The target was a thiamine-binding protein domain-containing protein from Nitrospina sp.

Target sequence: MYFKSLKRRNLLQYKVFIAVEFKGLGEEGLKEIAERLEEHGLEKIPTVSSAWEYACEAEDDTDAKDKAIQEVVNVVRTYPCEMGIVVQAGTSQILRRKKKFDP

Starting nanobody, numbered sequentially like the target: QVQLVESGGGLVQAGDSLRLSCAASGRTFFTMQTAWFRQAPGKEREFVAAIRWFSGATYYADSVRGRFTISKDNAKNTVNLRMNSLKSEDTAIYYCAASFKVIGWDQLSNKDDYYWGQGTQVTVSS

In silico complex, binder last:
Amino acid sequence: MYFKSLKRRNLLQYKVFIAVEFKGLGEEGLKEIAERLEEHGLEKIPTVSSAWEYACEAEDDTDAKDKAIQEVVNVVRTYPCEMGIVVQAGTSQILRRKKKFDP
Amino acid sequence: QVQLVESGGGLVQAGDSLRLSCAASGRTFFTMQTAWFRQAPGKEREFVAAIRWFSGATYYADSVRGRFTISKDNAKNTVNLRMNSLKSEDTAIYYCAASFKVIGWDQLSNKDDYYWGQGTQVTVSS
């Protein structure tokens, strides 16, 4: 018996931007989720609140988004909350800057 | 834990269509991916089609691309396989399989990552 690969292994390194919001959690729940997201490989983007980056190998941007969502769901599923999530994926770095404006 | 039950198999003529259904119960809201596999007599179980629950992305084995369509129904918590233009070579036991992981499209044949249904027989006569 033989098996043929159904798809070529053309994996690229993706960066997935993730924005999440939670309702129904207190401060301890939010802190615990953030710690566990870091344990699952998400990196907090320090220039804004509620933003994360997830790096993964994937075949395309949709594949990368699915992989990122899997990691978030694996953490959040154990908490009684409502989650809103936005993801976008690409192969370039996520730009981040912090700047003070003193008029 | 996920429990899967396939239905819709039967005996049909070459050129006919069939619709298989996979009903899932248990903790299905954590399912990331569902696939159909098939096993013909004397052969190993082979991948047919897969769908990812969140994105809706689909993938098909070359032997069925263009003839088979995988789809999901979130309300009924089912995954369906519509099989058109059936050939005698499509004769097999068809298995529904679910995973709590996103399985890479190049790793779809890795049977260890799935929970399996009992299968439904499809027989295509000439």
């Amino acid at each position: 018996m033989y098996f043929k690969s159904l798809k070529r292994r053309n994996l690229l390194q993706y960066k997935v931007f993730i924005a999440v919001e939670f309702k129904g959690l207190g401060e301890e729940g939010l802190k615990e989720i953030a710690e566990r997201l870091e344990e699952h490989g998400l990196e907090k983007i320090p220039t804004v609140s509620s933003a994360w980056e997830y790096a993964c190998e994937a075949e395309d941007d949709t594949d990368a988004k699915d992989k990122a969502i899997q990691e978030v769901v694996n953490v959040v599923r154990t908490y009684p909350c409502e989650m809103g999530i936005v993801v976008q994926a690409g192969t370039s770095q996520i730009l981040r800057r912090k700047k003070k404006f003193d008029p | 834990q996920v429990q899967l039950v396939e239905s819709g198999g039967g005996l049909v003529q070459a050129g006919d269509s069939l619709r298989l259904s996979c009903a899932a119960s248990g903790r299905t809201f954590f399912t990331m991916q569902t696939a159909w596999f098939r096993q013909a007599p004397g052969k190993e179980r082979e991948f047919v089609a897969a769908i990812r629950w969140f994105s809706g992305a689909t993938y098909y084995a070359d032997s069925v691309r263009g003839r088979f369509t995988i789809s999901k129904d979130n309300a009924k918590n089912t995954v369906n396989l519509r099989m058109n233009s059936l050939k005698s070579e499509d004769t097999a036991i068809y298995y529904c399989a679910a995973s709590f992981k996103v399985i890479g499209w190049d790793q779809l044949s890795n049977k260890d990552d799935y929970y399996w249904g009992q299968g439904t027989q499809v027989t295509v006569s000439s």

All structures and binding outcomes below were computed, and none was measured.

## Mutant 1

R52E, F54W and D106Q were predicted to weaken binding greatly, so the starting design remained the incumbent, or best so far. In CDR2, R52 had formed salt bridges with target D63 and D66, and F54 had rested against target I69. D106 had no stable contact. The mutant could not be placed reliably, but glutamate facing two aspartates was a plausible source of repulsion.

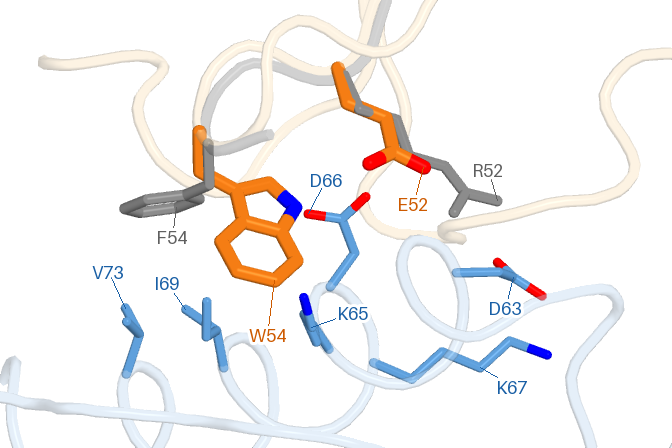
R52E and F54W, overlaid on the earlier pose near target D63, D66 and I69, with old side chains gray, new ones orange and target residues blue. Here and below, any dashes link polar atoms that lie close in one sampled model; the discussion ignores those that don't recur across predictions.

## Mutant 2

Y59H and K101P left predicted affinity essentially unchanged, and neither was kept. Binder position 59 made no lasting contact, while proline in CDR3 grazed target Q70 as lysine had. In a shifted pose, binder F100 gained contacts with target N74 and R77, perhaps offsetting the one V102 lost with target D66.

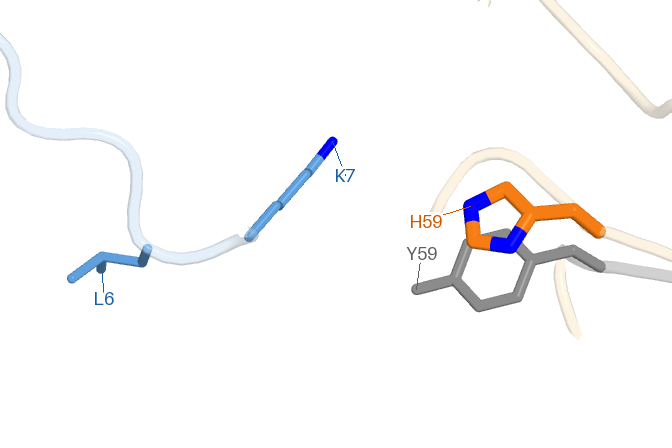
Y59H, shown with target L6 and K7.

## Mutant 3

Y59F with W105R came out ahead in the prediction and became the incumbent. In CDR3, W105 had leaned against target E59. Arginine formed a salt bridge with that glutamate as the pose shifted, although it also lay against the positively charged target R9. Since binder position 59 still made no stable contact, the new charge pair was the likelier explanation.

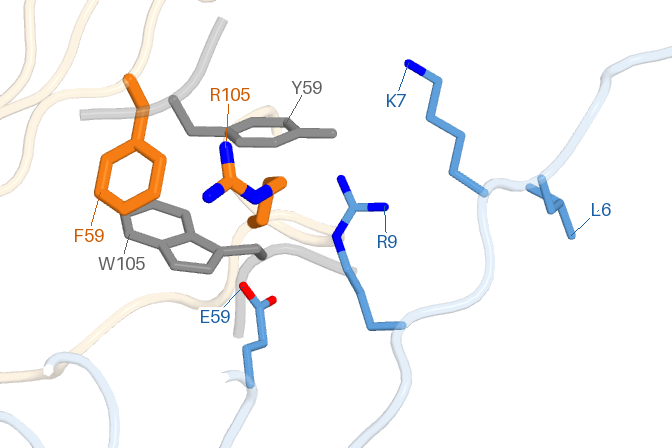
W105R and Y59F, with target L6, K7, R9 and E59.

## Mutant 4

F54M and V102I gave a predicted loss and were discarded. The F54 ring had spanned target I69 and V73, whereas methionine reached only I69. Isoleucine at 102 preserved contacts with target D66 and K67 and the backbone hydrogen bond to Q70, but no longer nestled against Q70. Either loss of fit could have mattered, despite a new contact between binder F30 and target V73.

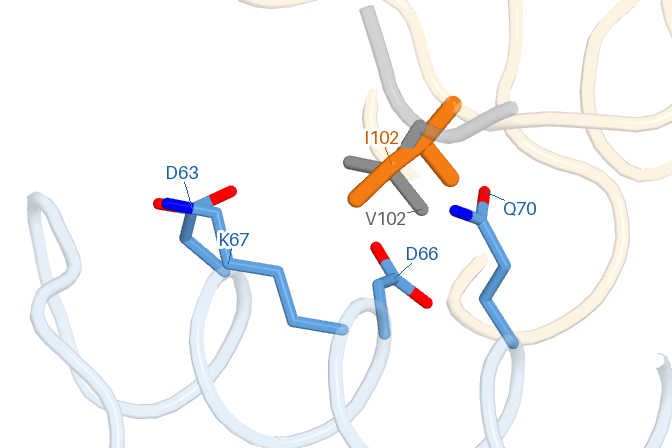
V102I beside target D63, D66, K67 and Q70.

## Mutant 5

A57R and F100Y were expected to enhance affinity, and both were carried forward. Alanine in CDR2 had scarcely reached target T62. The longer arginine lay against it and formed a salt bridge with target D60. Tyrosine at 100 only brushed target Q70 and N74, like phenylalanine, so the contacts pointed toward position 57 without isolating its effect.

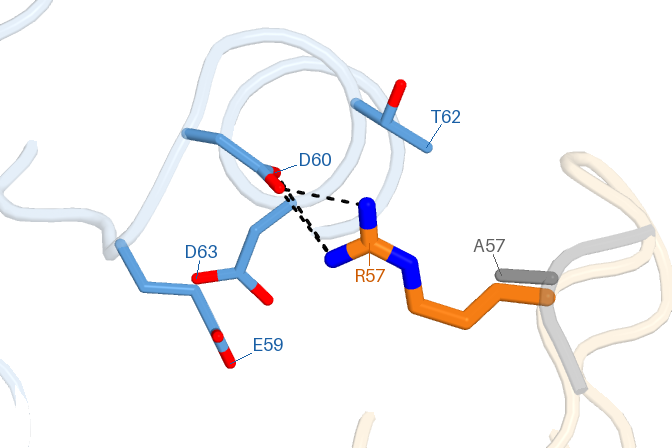
A57R near target E59, D60, T62 and D63.

## Mutant 6

F30D, R57F and K101S fell behind the incumbent in the prediction. In CDR1, aspartate lost the contact F30 had made with target R77. F57 still met target T62 but could not pair with D60, and S101 no longer grazed Q70. The shifted pose gave binder Q33 and W53 hydrogen bonds to target Q70, but cost F54 and V102 a contact each and brought binder R27 near the like charge of target R77. No single cause stood out.

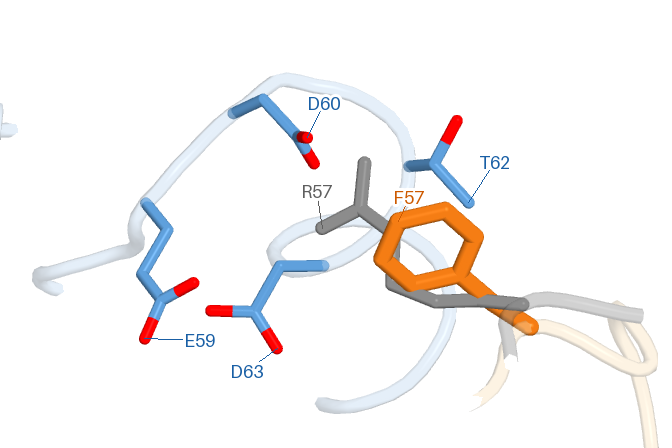
R57F near target D60, T62 and D63.

## Mutant 7

With F30L and R57L, predicted affinity held about level, and the incumbent stayed. The pose shifted, L30 lost touch with target R77, and L57 kept the contact with target T62 without the salt bridge to D60. That bridge therefore seemed dispensable, and a flexible side chain reaching T62 may have sufficed.

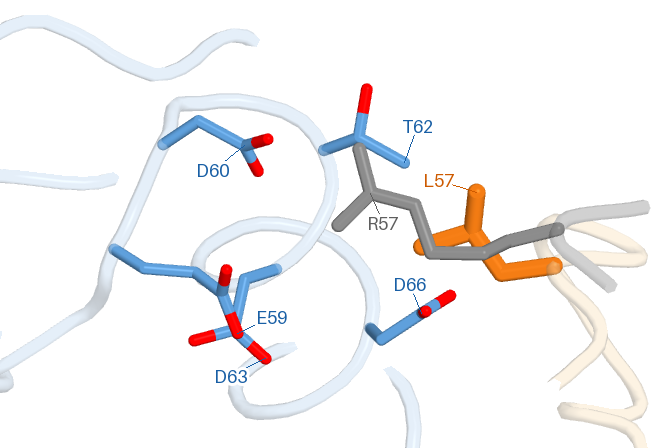
R57L with target D60, T62, D63 and D66.

## Mutant 8

F30L, K101S and R105P were predicted to weaken binding and were dropped. L30 touched target R77 and added a backbone hydrogen bond to it, while S101 still grazed target Q70. Proline at 105 contacted target R9 and E59 but gave up the salt bridge. That loss, or proline's constraint on the loop, may have outweighed relief from repulsion by R9, although K101S could also have contributed.

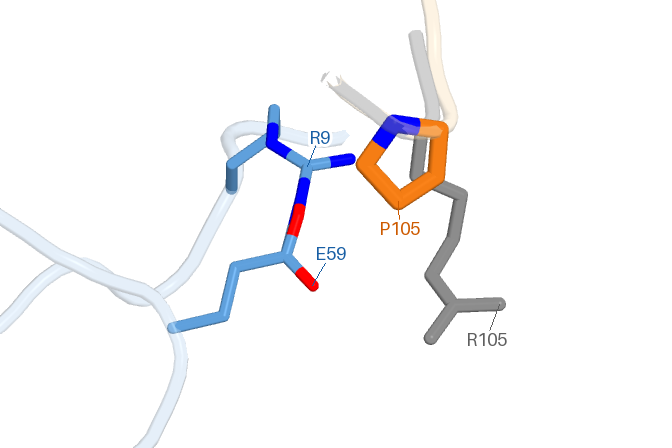
R105P beside target R9 and E59.

## Mutant 9

F30L and S55L made no appreciable difference to predicted affinity and were not adopted. L30 had no lasting contact with target R77. In CDR2, S55 had hydrogen-bonded to target D66 through both backbone and side chain, whereas leucine simply rested against it. Those bonds appeared replaceable by close packing.

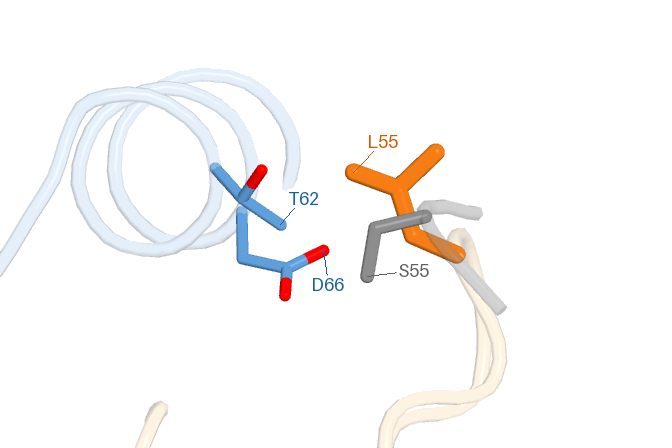
S55L beside target T62 and D66.

## Mutant 10

Predicted affinity was far lower with R52M, S55D and R57S, and the incumbent stood. These substitutions removed the arginines paired with target D60, D63 and D66, and put a carboxylate where serine had bonded to D66. No dependable pose emerged, but turning this loop from positive to negative probably made it a poor match for the acidic patch.

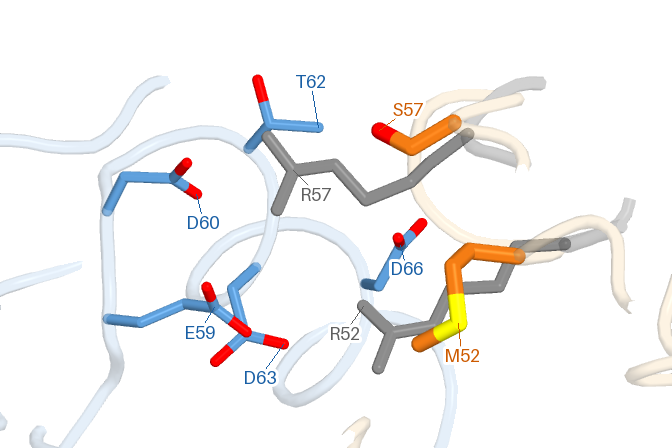
R52M and R57S, overlaid on the earlier pose near target D60, T62, D63 and D66.

## Mutant 11

R57G, Y100F and D106T were expected to reduce affinity and were set aside. Glycine lost both target D60 and T62, and F100 brushed target Q70 but no longer N74. In the shifted pose, T106 settled against target R8, which aspartate had only grazed, and binder F47 and R105 reached target L6. Given the tolerance for leucine at 57, losing the side chain altogether was a plausible cause.

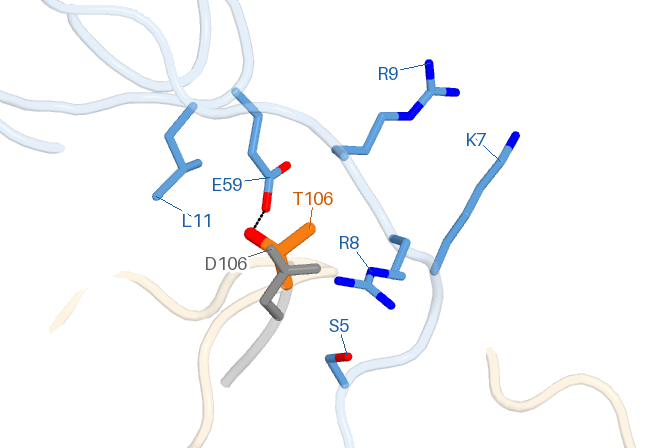
D106T near target K7, R8 and R9, with the old binder overlaid on the new pose.

## Mutant 12

K101T, V102L and D113F, all in CDR3, produced a predicted gain and formed the new incumbent. Leucine lay against target D66 and K67, giving up valine's packing and backbone hydrogen bond with Q70. T101 lost lysine's glancing contact with Q70, and position 113 made no stable contact before or after.

As the pose shifted, binder Q33 and W53 formed hydrogen bonds to target Q70, and W53 met I69, while F54 left V73. This reseating may have helped, although similar hydrogen bonds had not rescued mutant 6.

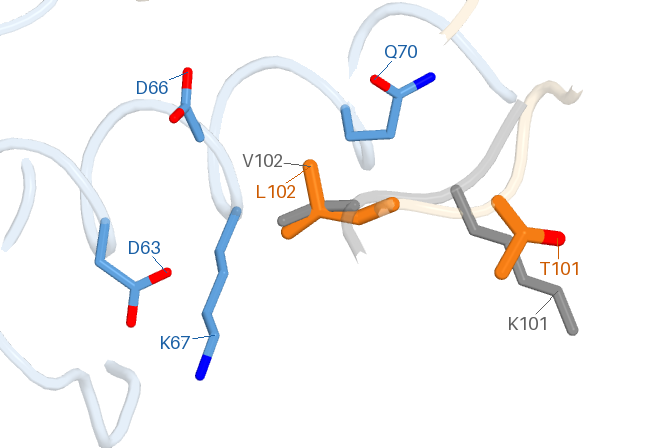
V102L and K101T near target D66, K67 and Q70.

## Mutant 13

Y100E and L102T brought a large predicted loss and were rejected. In the incumbent, Y100 lay against target R77 and made backbone hydrogen bonds to Q70 and N74. Glutamate added a salt bridge to R77 but lost the bond to Q70. T102 retained leucine's partners, target D66 and K67, and the shifted pose brought binder T28 and T31 against the target. The contacts did not explain so large a drop, though burying smaller, more polar side chains may have been costly.

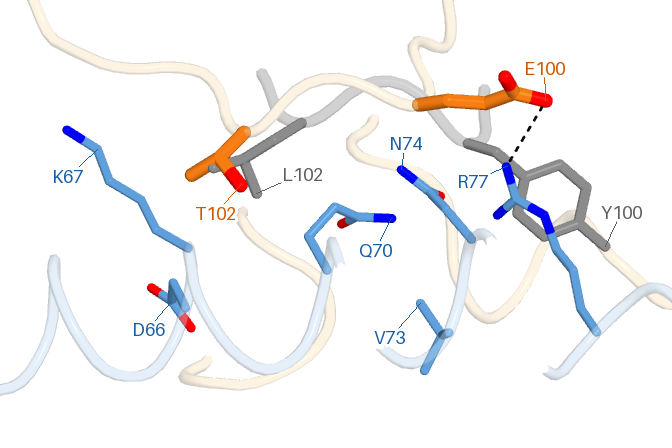
Y100E and L102T along target D66, K67, Q70, N74 and R77.

## Mutant 14

F30I with F54Y came out behind in the prediction, leaving the incumbent in place. Neither residue at 30 had a stable contact. F54 had sat against the nonpolar target I69 and V87. Tyrosine kept I69, exchanged V87 for Q70 and V73, and hydrogen-bonded to Q70. Its neighbor W53 lost its hold on target I69, Q70 and V73, suggesting that the added hydroxyl disturbed how the two rings fitted.

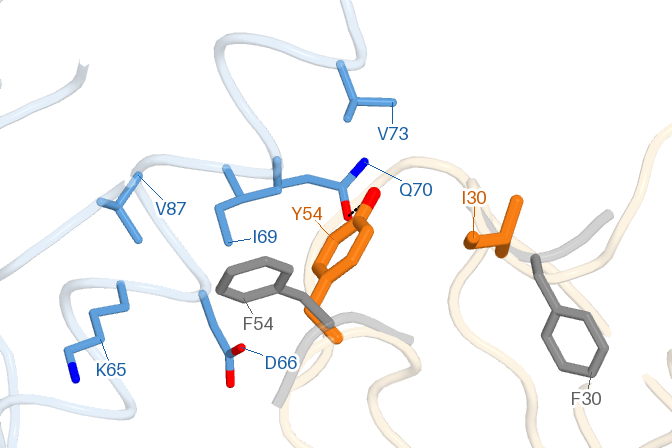
F54Y and F30I, with target I69, Q70, V73 and V87.

## Mutant 15

F30I and N110S had little effect on predicted affinity and were not retained. Neither position engaged the target before or after, although binder L102 gained a contact with target Q70. The apparent tolerance for F30I implicated F54Y in the preceding loss.

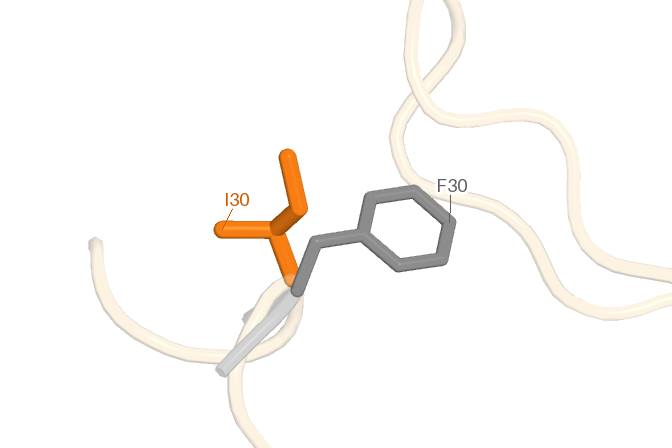
F30I, with no target residue close enough to draw.

## Mutant 16

Q33A and F54Y were predicted to weaken binding, so the incumbent was kept. Alanine removed the CDR1 hydrogen bond to target Q70, and tyrosine touched target I69 but not V87. The pose shifted, bringing binder R27, F29 and F30 to target Y79, M83 and V73, respectively. W53 again lost its contacts, which reinforced the case against tyrosine at 54 but left the cost of Q33A unresolved.

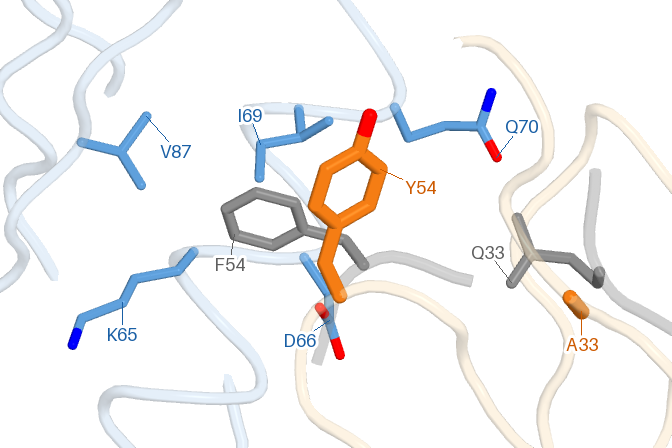
F54Y and Q33A, with target I69, Q70 and V87.

## What the predictions favored

Mutant 12 was the best design overall, carrying A57R, Y59F, F100Y, K101T, V102L, W105R and D113F. Its predicted affinity was far higher than that of the starting nanobody, with moderate confidence in the modelled interface.

Final sequence: QVQLVESGGGLVQAGDSLRLSCAASGRTFFTMQTAWFRQAPGKEREFVAAIRWFSGRTFYADSVRGRFTISKDNAKNTVNLRMNSLKSEDTAIYYCAASYTLIGRDQLSNKDFYYWGQGTQVTVSS

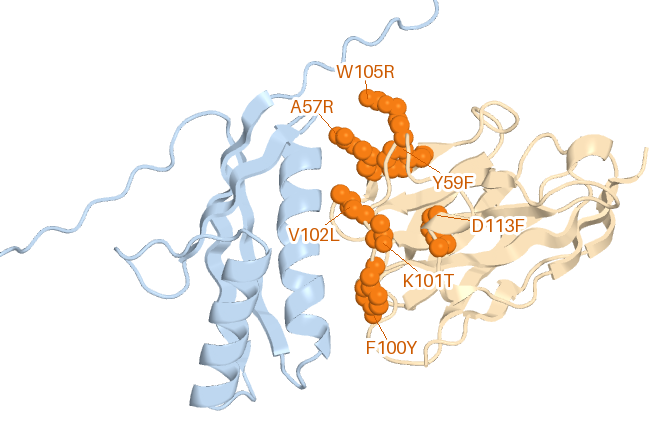
The final complex, with the target pale blue, the binder pale orange and side chains that differ from the start as orange spheres.

The predictions favored positive charge toward the target's acidic residues, with binder R52 facing D63 and D66 and binder R105 facing E59. Position 57 did best with arginine or leucine reaching target T62, and position 55 accepted serine or leucine against D66.

Along the target helix, the favored arrangement placed binder W53 against I69 and V73, F54 against I69 and nearby V87, and Q33 and W53 within hydrogen-bonding distance of Q70. Bulky Y100 against target R77 and nonpolar L102 against D66 and K67 completed it. Binder position 30 tolerated leucine or isoleucine.

The changes to avoid, each judged only in combination with others, were loss of R52, acidic residues facing the aspartate patch, tyrosine or methionine at 54, glycine at 57, proline at 105, and smaller polar replacements at 100 and 102.